# Side-chain chemistry of a minibinder for a RelE/ParE family toxin

A surface that mixes charged and nonpolar side chains poses a problem for any binder: covering the nonpolar groups also displaces water from the charges beside them, which then need other partners. The site examined here, on a type II toxin-antitoxin system RelE/ParE family toxin from Cyclobacteriaceae, presented such a mixture across both helices and strands.

The target sequence was: MGKPEIIWDVKARNSLKKQIDHIKKDSLQAAEKIRDDIFDILDDLPANPLKFPSDKFKTDNDGNSRAFEKHGLRIAYLVSESYIKILRVRHVKQEPQQY

The starting design, a helical minibinder of 78 residues, was: MYEEIYEKMEEVYRELEKRKDLSARDVYLKLLFSILEYIDKNVKDEKEKEELSNEFSALIQAIYRRLKEEEERRRRRR

Predicted starting complex, target first:
């Protein structure tokens, strides 16, 4: 079994697309850099899935729900043996919700 | 519904392969966007939508991994 594959909750992917498209209205170059910086992190994540801290917004977290912040976005993910699932993408200035 | 989405994924992928100006990441993101949008529009049951999105996200991620490996090999041969 190789490294876990990244899979996407549909709402998380839609939220990321929405955030990137919003930035693109102001600057294509900025949108591409932010996208690439995030995906640089995600590309490396399967090698060390527990690299980032436990997600404080996850209720009853067993330590496998993690999150990182980059460029004002918070990306929450779940680690399992076979996959890393991207669960949420939100702007850090938006009100956080427990999940 | 799986077979229909899979055929759509192959169609989109074949169109993207014709574009020599796209990086592996460009192909991955365009493919992921297209297929998740297709699932969102064409699958009404929310549980089925989530399951199919998980499956196709994984398939597209495997394609991305292969494309990045090919891209890296080409860079090393310059």
């Amino acid at each position: 079994m190789g490294k876990p594959e990244i899979i996407w909750d549909v709402k998380a992917r839609n939220s990321l697309k929405k955030q990137i498209d919003h930035i693109k209205k102001d600057s294509l170059q900025a949108a591409e850099k932010i996208r690439d910086d995030i995906f640089d992190i995600l590309d490396d994540l399967p090698a060390n899935p527990l690299k980032f801290p436990s997600d404080k917004f996850k209720t009853d977290n067993d330590g496998n729900s993690r999150a990182f912040e980059k460029h004002g976005l918070r990306i929450a993910y779940l680690v399992s043996e076979s996959y890393i699932k991207i669960l949420r993408v939100r702007h850090v200035k938006q009100e956080p919700q427990q999940y | 519904m799986y077979e229909e989405i899979y055929e759509k994924m192959e169609e989109v992928y074949r169109e993207l392969e014709k574009r020599k100006d796209l990086s592996a990441r460009d192909v991955y993101l365009k493919l992921l966007f297209s297929i998740l949008e297709y699932i969102d529009k064409n699958v009404k049951d929310e549980k089925e939508k989530e399951e199919l999105s998980n499956e196709f996200s994984a398939l597209i991620q495997a394609i991305y991994r292969r494309l990045k490996e090919e891209e890296e090999r080409r860079r090393r041969r310059r």

Each mutant carried one swap in the binder and was compared with the current lead, the best design up to that point. All structures and effects on binding came from computation rather than experiment.

## Gln61→Asn

Gln61, in the binder's third helix, lay against target Glu5. Shortening it to asparagine increased predicted affinity, and the mutant became the current lead. Asn61 touched target Ile6 instead, and binder Glu50 no longer sat near the like charge of target Asp9. The shorter amide may have fitted the strand better, although relief of that repulsion could also have contributed.

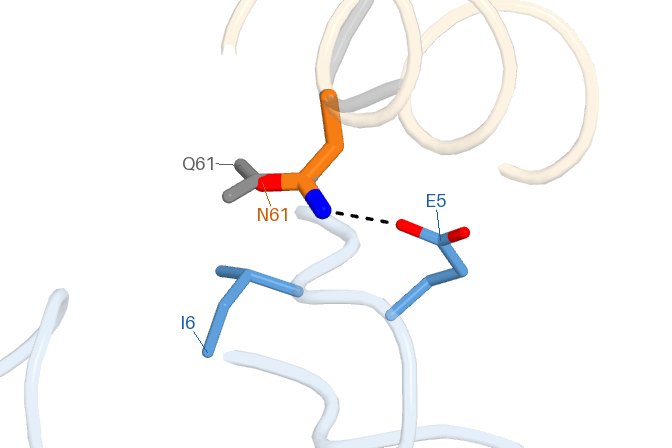
Gln61→Asn beside target Glu5 and Ile6, with the old side chain in gray, the new one in orange and target residues in blue. Dashes in these pictures mark polar contacts in a single prediction; the description keeps to bonds found in a majority of the models.

## Leu36→Ile

In the second helix, Leu36 rested against target Arg13 and was exchanged for its isomer, isoleucine. The mutant ranked far lower and was dropped. Ile36 still touched Arg13, but hydrogen bonds disappeared between binder Tyr28 and target Trp8, binder Asn54 and target Lys85, and binder Ser57 and the Trp8 backbone. Branching closer to the main chain probably disturbed the seating of both contacting helices.

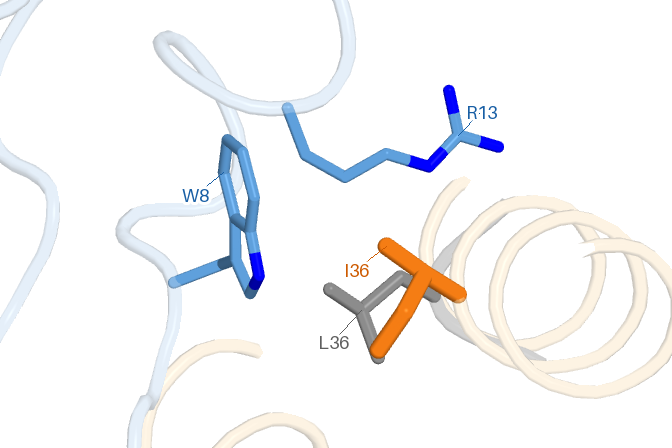
Leu36→Ile with target Trp8 and Arg13.

## Ala58→Leu

Ala58 in the third helix only grazed target Glu5 and Ile7. With leucine there, the design ranked higher and became the current lead. Leu58 lay against both residues and reached target Tyr83, apparently filling spare room over the strands.

New contacts also joined binder Phe33, Leu36 and Lys49 to target Leu16, Trp8 and Val10, respectively. The added packing seemed to outweigh the loss of the hydrogen bonds from binder Tyr28 and Asn54 and of the contact between binder Asn61 and target Ile6.

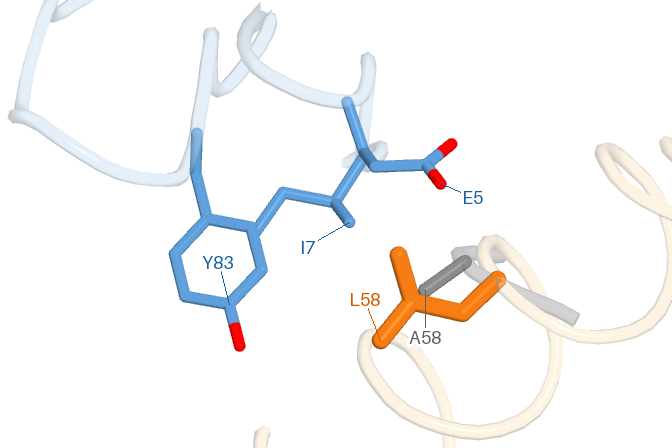
Ala58→Leu with target Glu5, Ile7 and Tyr83.

## Leu58→Arg

The new Leu58, in contact with target Glu5, Ile7 and Tyr83, was next changed to arginine. Predicted affinity decreased, so leucine stayed. Arg58 merely brushed Glu5 and Ile7 and formed no salt bridge with the glutamate. Taken with the alanine result, this suggested that the position needed nonpolar bulk, which a long, charged side chain supplied poorly.

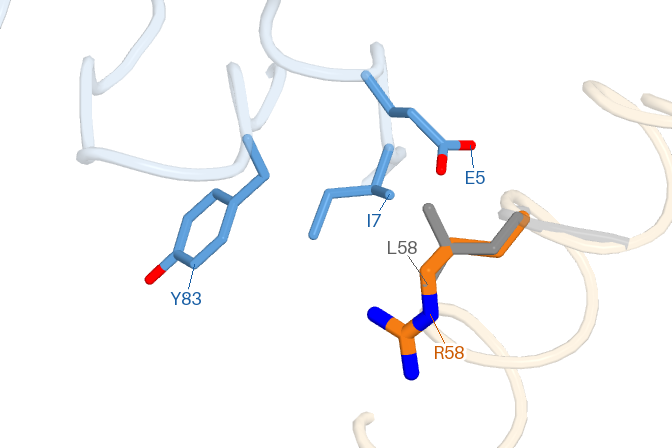
Leu58→Arg beside target Glu5, Ile7 and Tyr83.

## Tyr64→Leu

Tyr64 of the third helix touched target Asp43 and was hydrogen-bonded to it. A leucine mutant ranked lower and was set aside. Leu64 had no persistent contact with the target, although binder Lys68 gained a salt bridge to Asp43. That ion pair apparently could not replace the reach of the ring and its hydroxyl group.

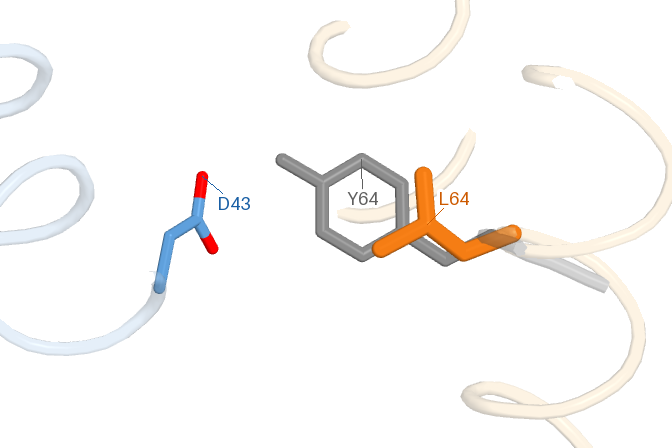
Tyr64→Leu with target Asp43.

## Arg65→Lys

The neighboring Arg65, which formed a salt bridge with target Glu5, was replaced by lysine. Predicted affinity was essentially unchanged, and the current lead kept arginine. Lys65 preserved the bridge, suggesting that either positively charged group could serve here.

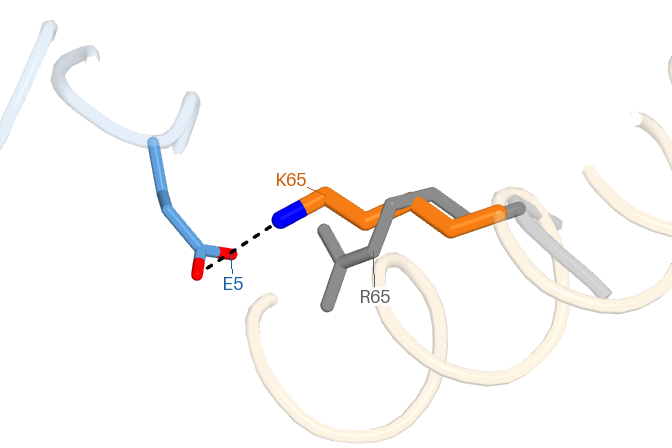
Arg65→Lys with target Glu5.

## Tyr28→Phe

Tyr28 in the second helix leaned on target Phe39, and the swap to phenylalanine removed only its hydroxyl. The resulting design ranked lower and was not retained. Phe28 kept the aromatic contact. Because the earlier hydrogen bond to target Trp8 was already absent from the current lead, the contacts did not explain the decrease.

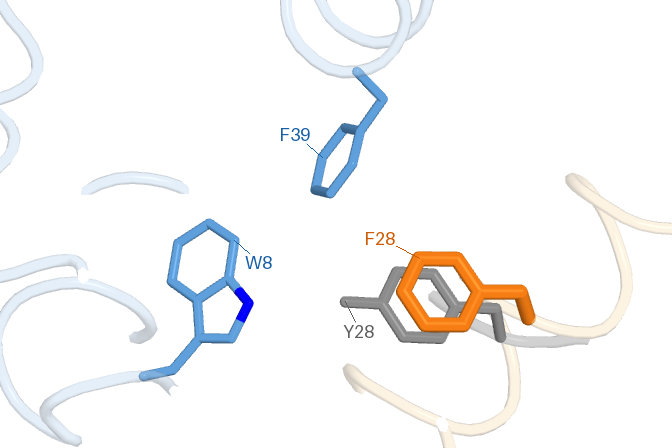
Tyr28→Phe with target Trp8 and Phe39.

## Glu37→Val

Glu37, also in the second helix, made only glancing contact with target Arg13. Substituting valine decreased predicted affinity, and glutamate was kept. Val37 made fuller contact with Arg13, but binder Phe33 lost touch with target Leu16. Removing a negative charge near the arginine, or placing a β-branched residue in the helix, may have cost more than the new contact returned.

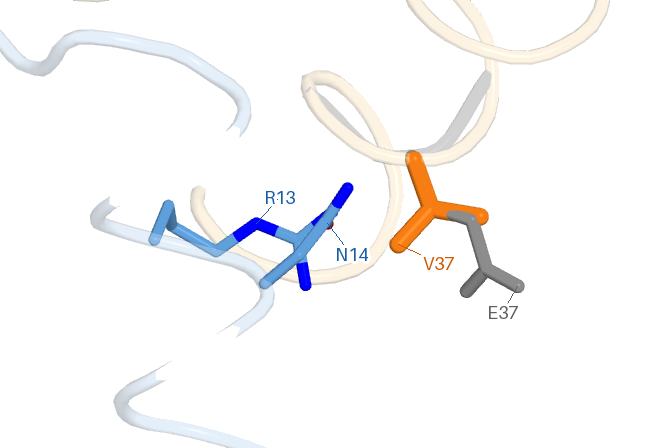
Glu37→Val beside target Arg13 and Asn14.

## Leu32→Asp

Aspartate was introduced in place of Leu32, a second-helix residue that sat against target Trp8. Predicted affinity decreased sharply, and the swap was discarded. Asp32 touched target Arg13 and formed a salt bridge with it, but neither it nor binder Leu36 now contacted Trp8. Binder Phe33 also lost its backbone hydrogen bond to Arg13 and its contact with target Leu16. The ion pair probably could not repay the cost of putting a carboxylate into a nonpolar cluster.

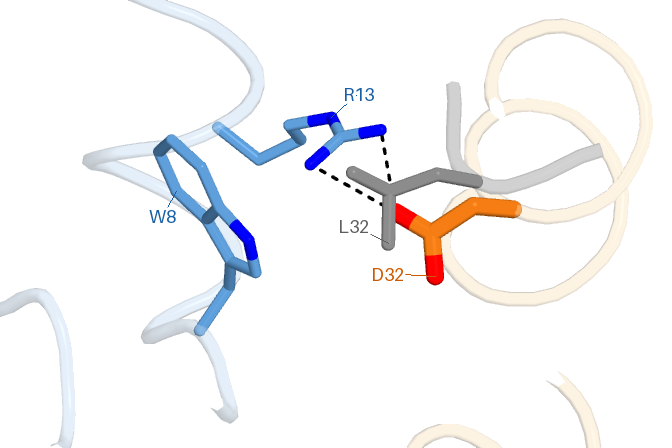
Leu32→Asp with target Trp8 and Arg13.

## Phe33→Trp

Phe33 of the second helix lay across target Arg13, Leu16 and Lys17, with its backbone hydrogen-bonded to Arg13. Enlarging it to tryptophan gave a mutant that ranked higher and took over as the current lead. Trp33 kept the same partners, so no new contact accounted for the gain. The broader indole may have covered more of the leucine and of the aliphatic stems of the basic residues.

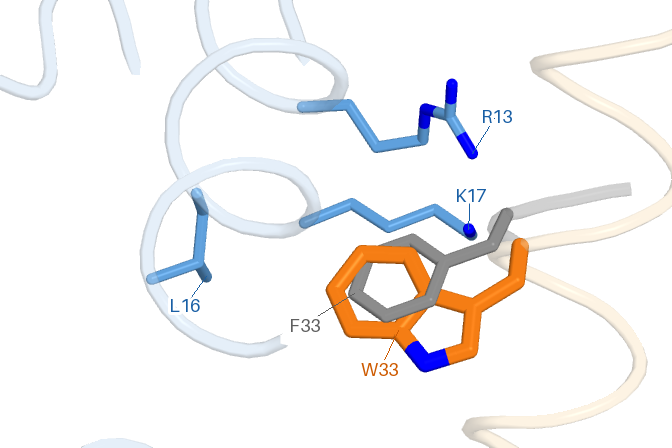
Phe33→Trp with target Arg13, Leu16 and Lys17.

## Asn54→Asp

Asn54 in the third helix touched target Ile7. When it became aspartate, which is similar in shape but charged, the design ranked lower, and asparagine remained. Asp54 kept the contact and added a salt bridge to target Lys85, while binder Asp26 paired with target Arg35. However, packing was lost between binder Arg25 and target Asp40 and between binder Leu32 and target Phe39. Those losses, or the cost of desolvating the new charge, may have outweighed the bridges.

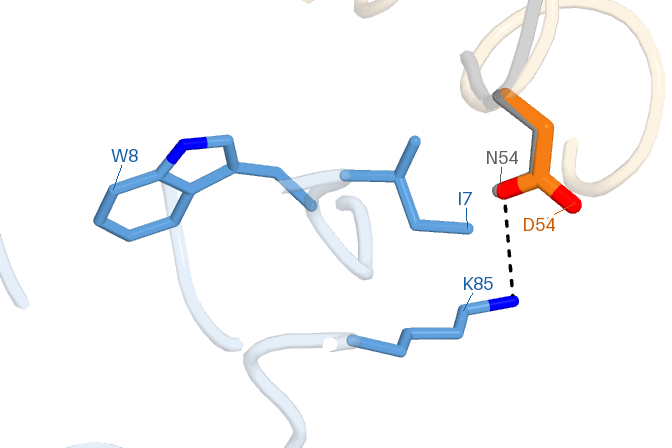
Asn54→Asp beside target Ile7, Trp8 and Lys85.

## Met9→Ala

Met9, in the first helix, had no lasting contact with the target and was trimmed to alanine. The mutant ranked about level with the current lead and was not carried forward. Ala9 likewise stayed clear of the target, and a new contact between binder Leu32 and target Arg13 brought no evident benefit.

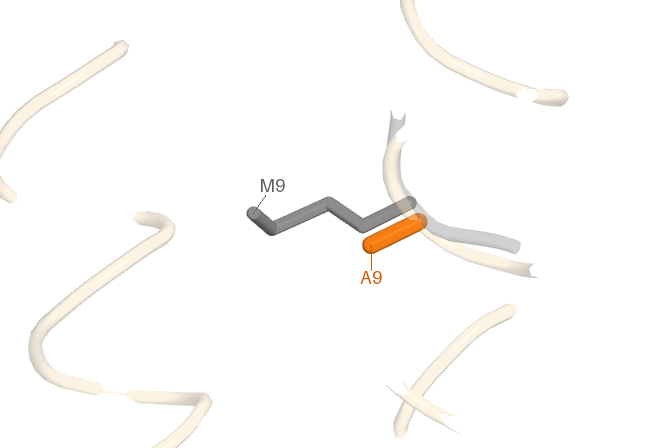
Met9→Ala, with no target residue near enough to be drawn.

## Leu29→Val

Leu29 in the second helix contacted target Arg35 and Phe39. Predicted affinity increased when it was shortened to valine, making this mutant the current lead. Val29 retained both contacts, and binder Asp26 gained a salt bridge to Arg35, while binder Ser53 lost a hydrogen bond to the backbone of target Trp8. The smaller side chain may have let this end of the helix settle more favorably against the target.

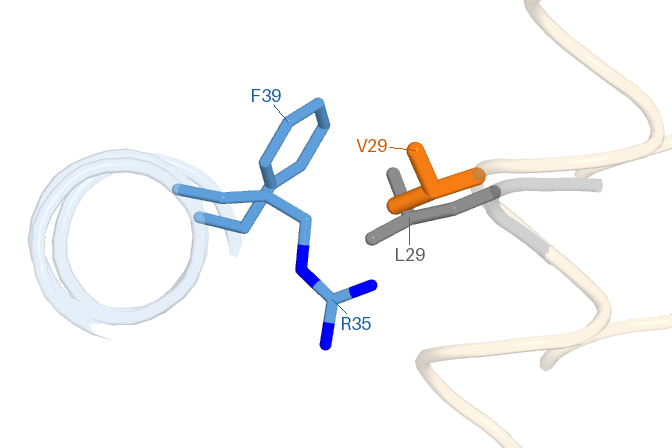
Leu29→Val with target Arg35 and Phe39.

## Glu69→Ala

Alanine replaced Glu69, a third-helix residue with no stable partner on the target. The ranking hardly moved, and the current lead stood. Ala69 found no partner either, consistent with a position outside the interface.

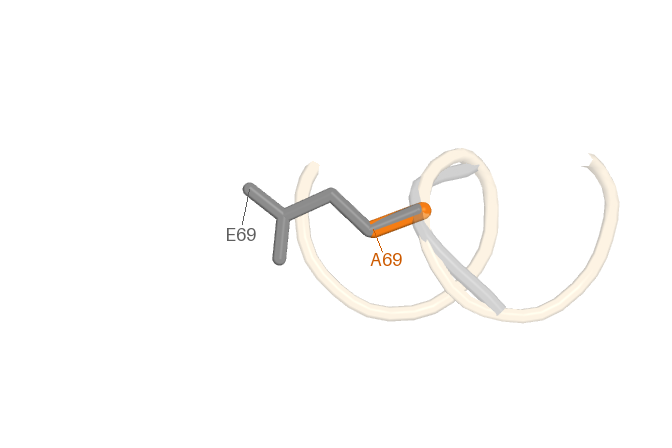
Glu69→Ala, with no target residue close enough to show.

## Arg25→Asn

Arg25 of the second helix formed salt bridges with target Asp36, Asp40 and Asp43, hydrogen-bonded to the Asp36 backbone and lay against target Phe39. The asparagine mutant ranked far below the current lead and was rejected. Asn25 scarcely reached Asp36 and Phe39. In addition, binder Leu32 lost its contact with Phe39, and binder Trp33 its backbone hydrogen bond to target Arg13. A short, neutral amide presumably could neither span the acidic patch nor balance its charge.

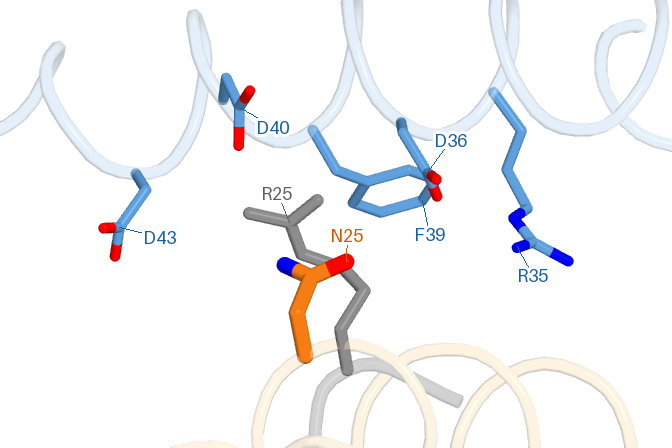
Arg25→Asn with target Arg35, Asp36, Phe39, Asp40 and Asp43.

## Glu7→Arg

Glu7 in the first helix, which did not consistently touch the target, had its charge reversed by a swap to arginine. Predicted affinity stayed about the same, and the swap was not adopted. Arg7 also remained outside the interface, suggesting that extra positive charge did little without a nearby partner.

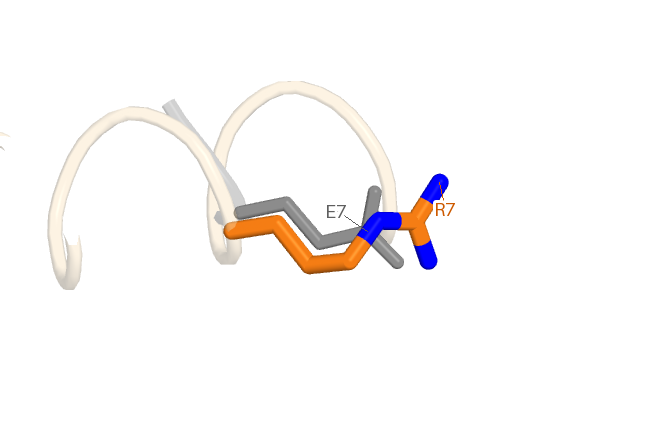
Glu7→Arg, with no target residue within drawing range.

## Asp40→Met

The binder's own Asp40, in the second helix, touched target Val10 and hydrogen-bonded to target Asn14. With methionine in its place, predicted affinity decreased, so aspartate was retained. Met40 lay against both residues but lacked the hydrogen bond, although binder Ser53 regained its bond to the backbone of target Trp8. The amide of Asn14 was probably better served by a polar partner.

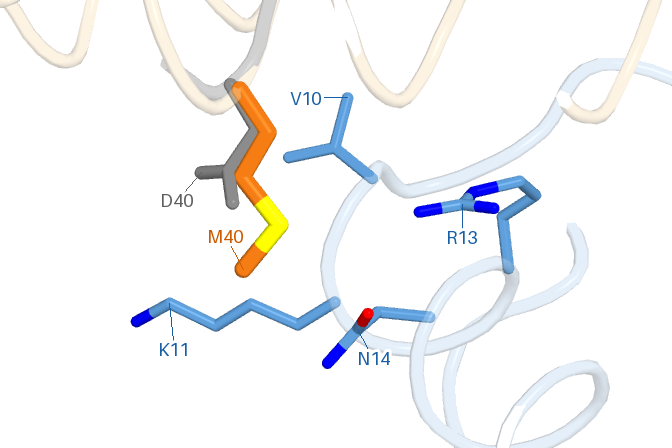
Binder Asp40→Met with target Val10, Lys11, Arg13 and Asn14.

## Leu29→Val + Phe33→Trp + Ala58→Leu + Gln61→Asn

The best design overall combined these four swaps. It ranked far higher than the starting design, and its interface was predicted with confidence.

Its sequence was: MYEEIYEKMEEVYRELEKRKDLSARDVYVKLLWSILEYIDKNVKDEKEKEELSNEFSLLINAIYRRLKEEEERRRRRR

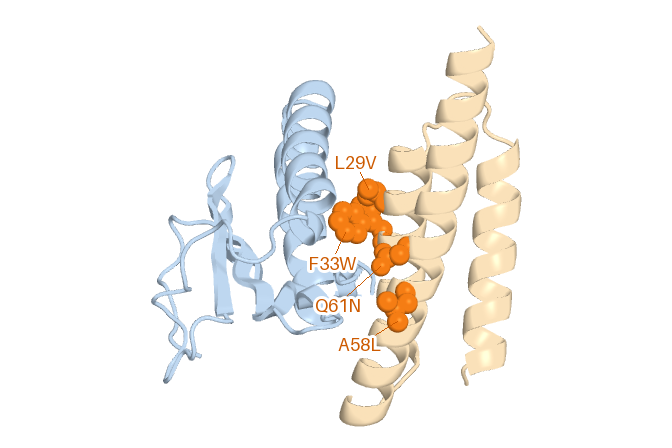
The final complex, with the target in pale blue, the binder in pale orange and the side chains that differ from the start as orange spheres.

In the predictions, the binder's second helix covered the target's helices and Trp8. The favored arrangement placed a long, positive side chain, Arg25, against the target's aspartate patch, and leucines at binder positions 32 and 36 against target Trp8. The largest decreases in predicted affinity came from swaps at these three positions. Around them, the predictions preferred tyrosine at 28 and a compact valine at 29 beside target Phe39, a broad aromatic ring at 33, and a hydrogen-bonding aspartate at 40 facing target Asn14.

The third helix covered the target's strands. There the predictions favored nonpolar bulk at binder position 58, a neutral amide at 54 and a short amide at 61, which in the final model hydrogen-bonded to target Glu5 and the backbone of target Ile6. They also favored tyrosine at 64 for target Asp43, and accepted either arginine or lysine at 65 for target Glu5. Swaps outside the interface, at binder positions 7, 9 and 69, made little difference.

The predictions argued against a short, neutral residue at binder position 25, charge at the nonpolar positions 32 and 58, and β-branching at 36 or 37, even though valine suited 29. Overall, they favored closer nonpolar fit that preserved the key polar partnerships, and disfavored new salt bridges gained at the expense of packing.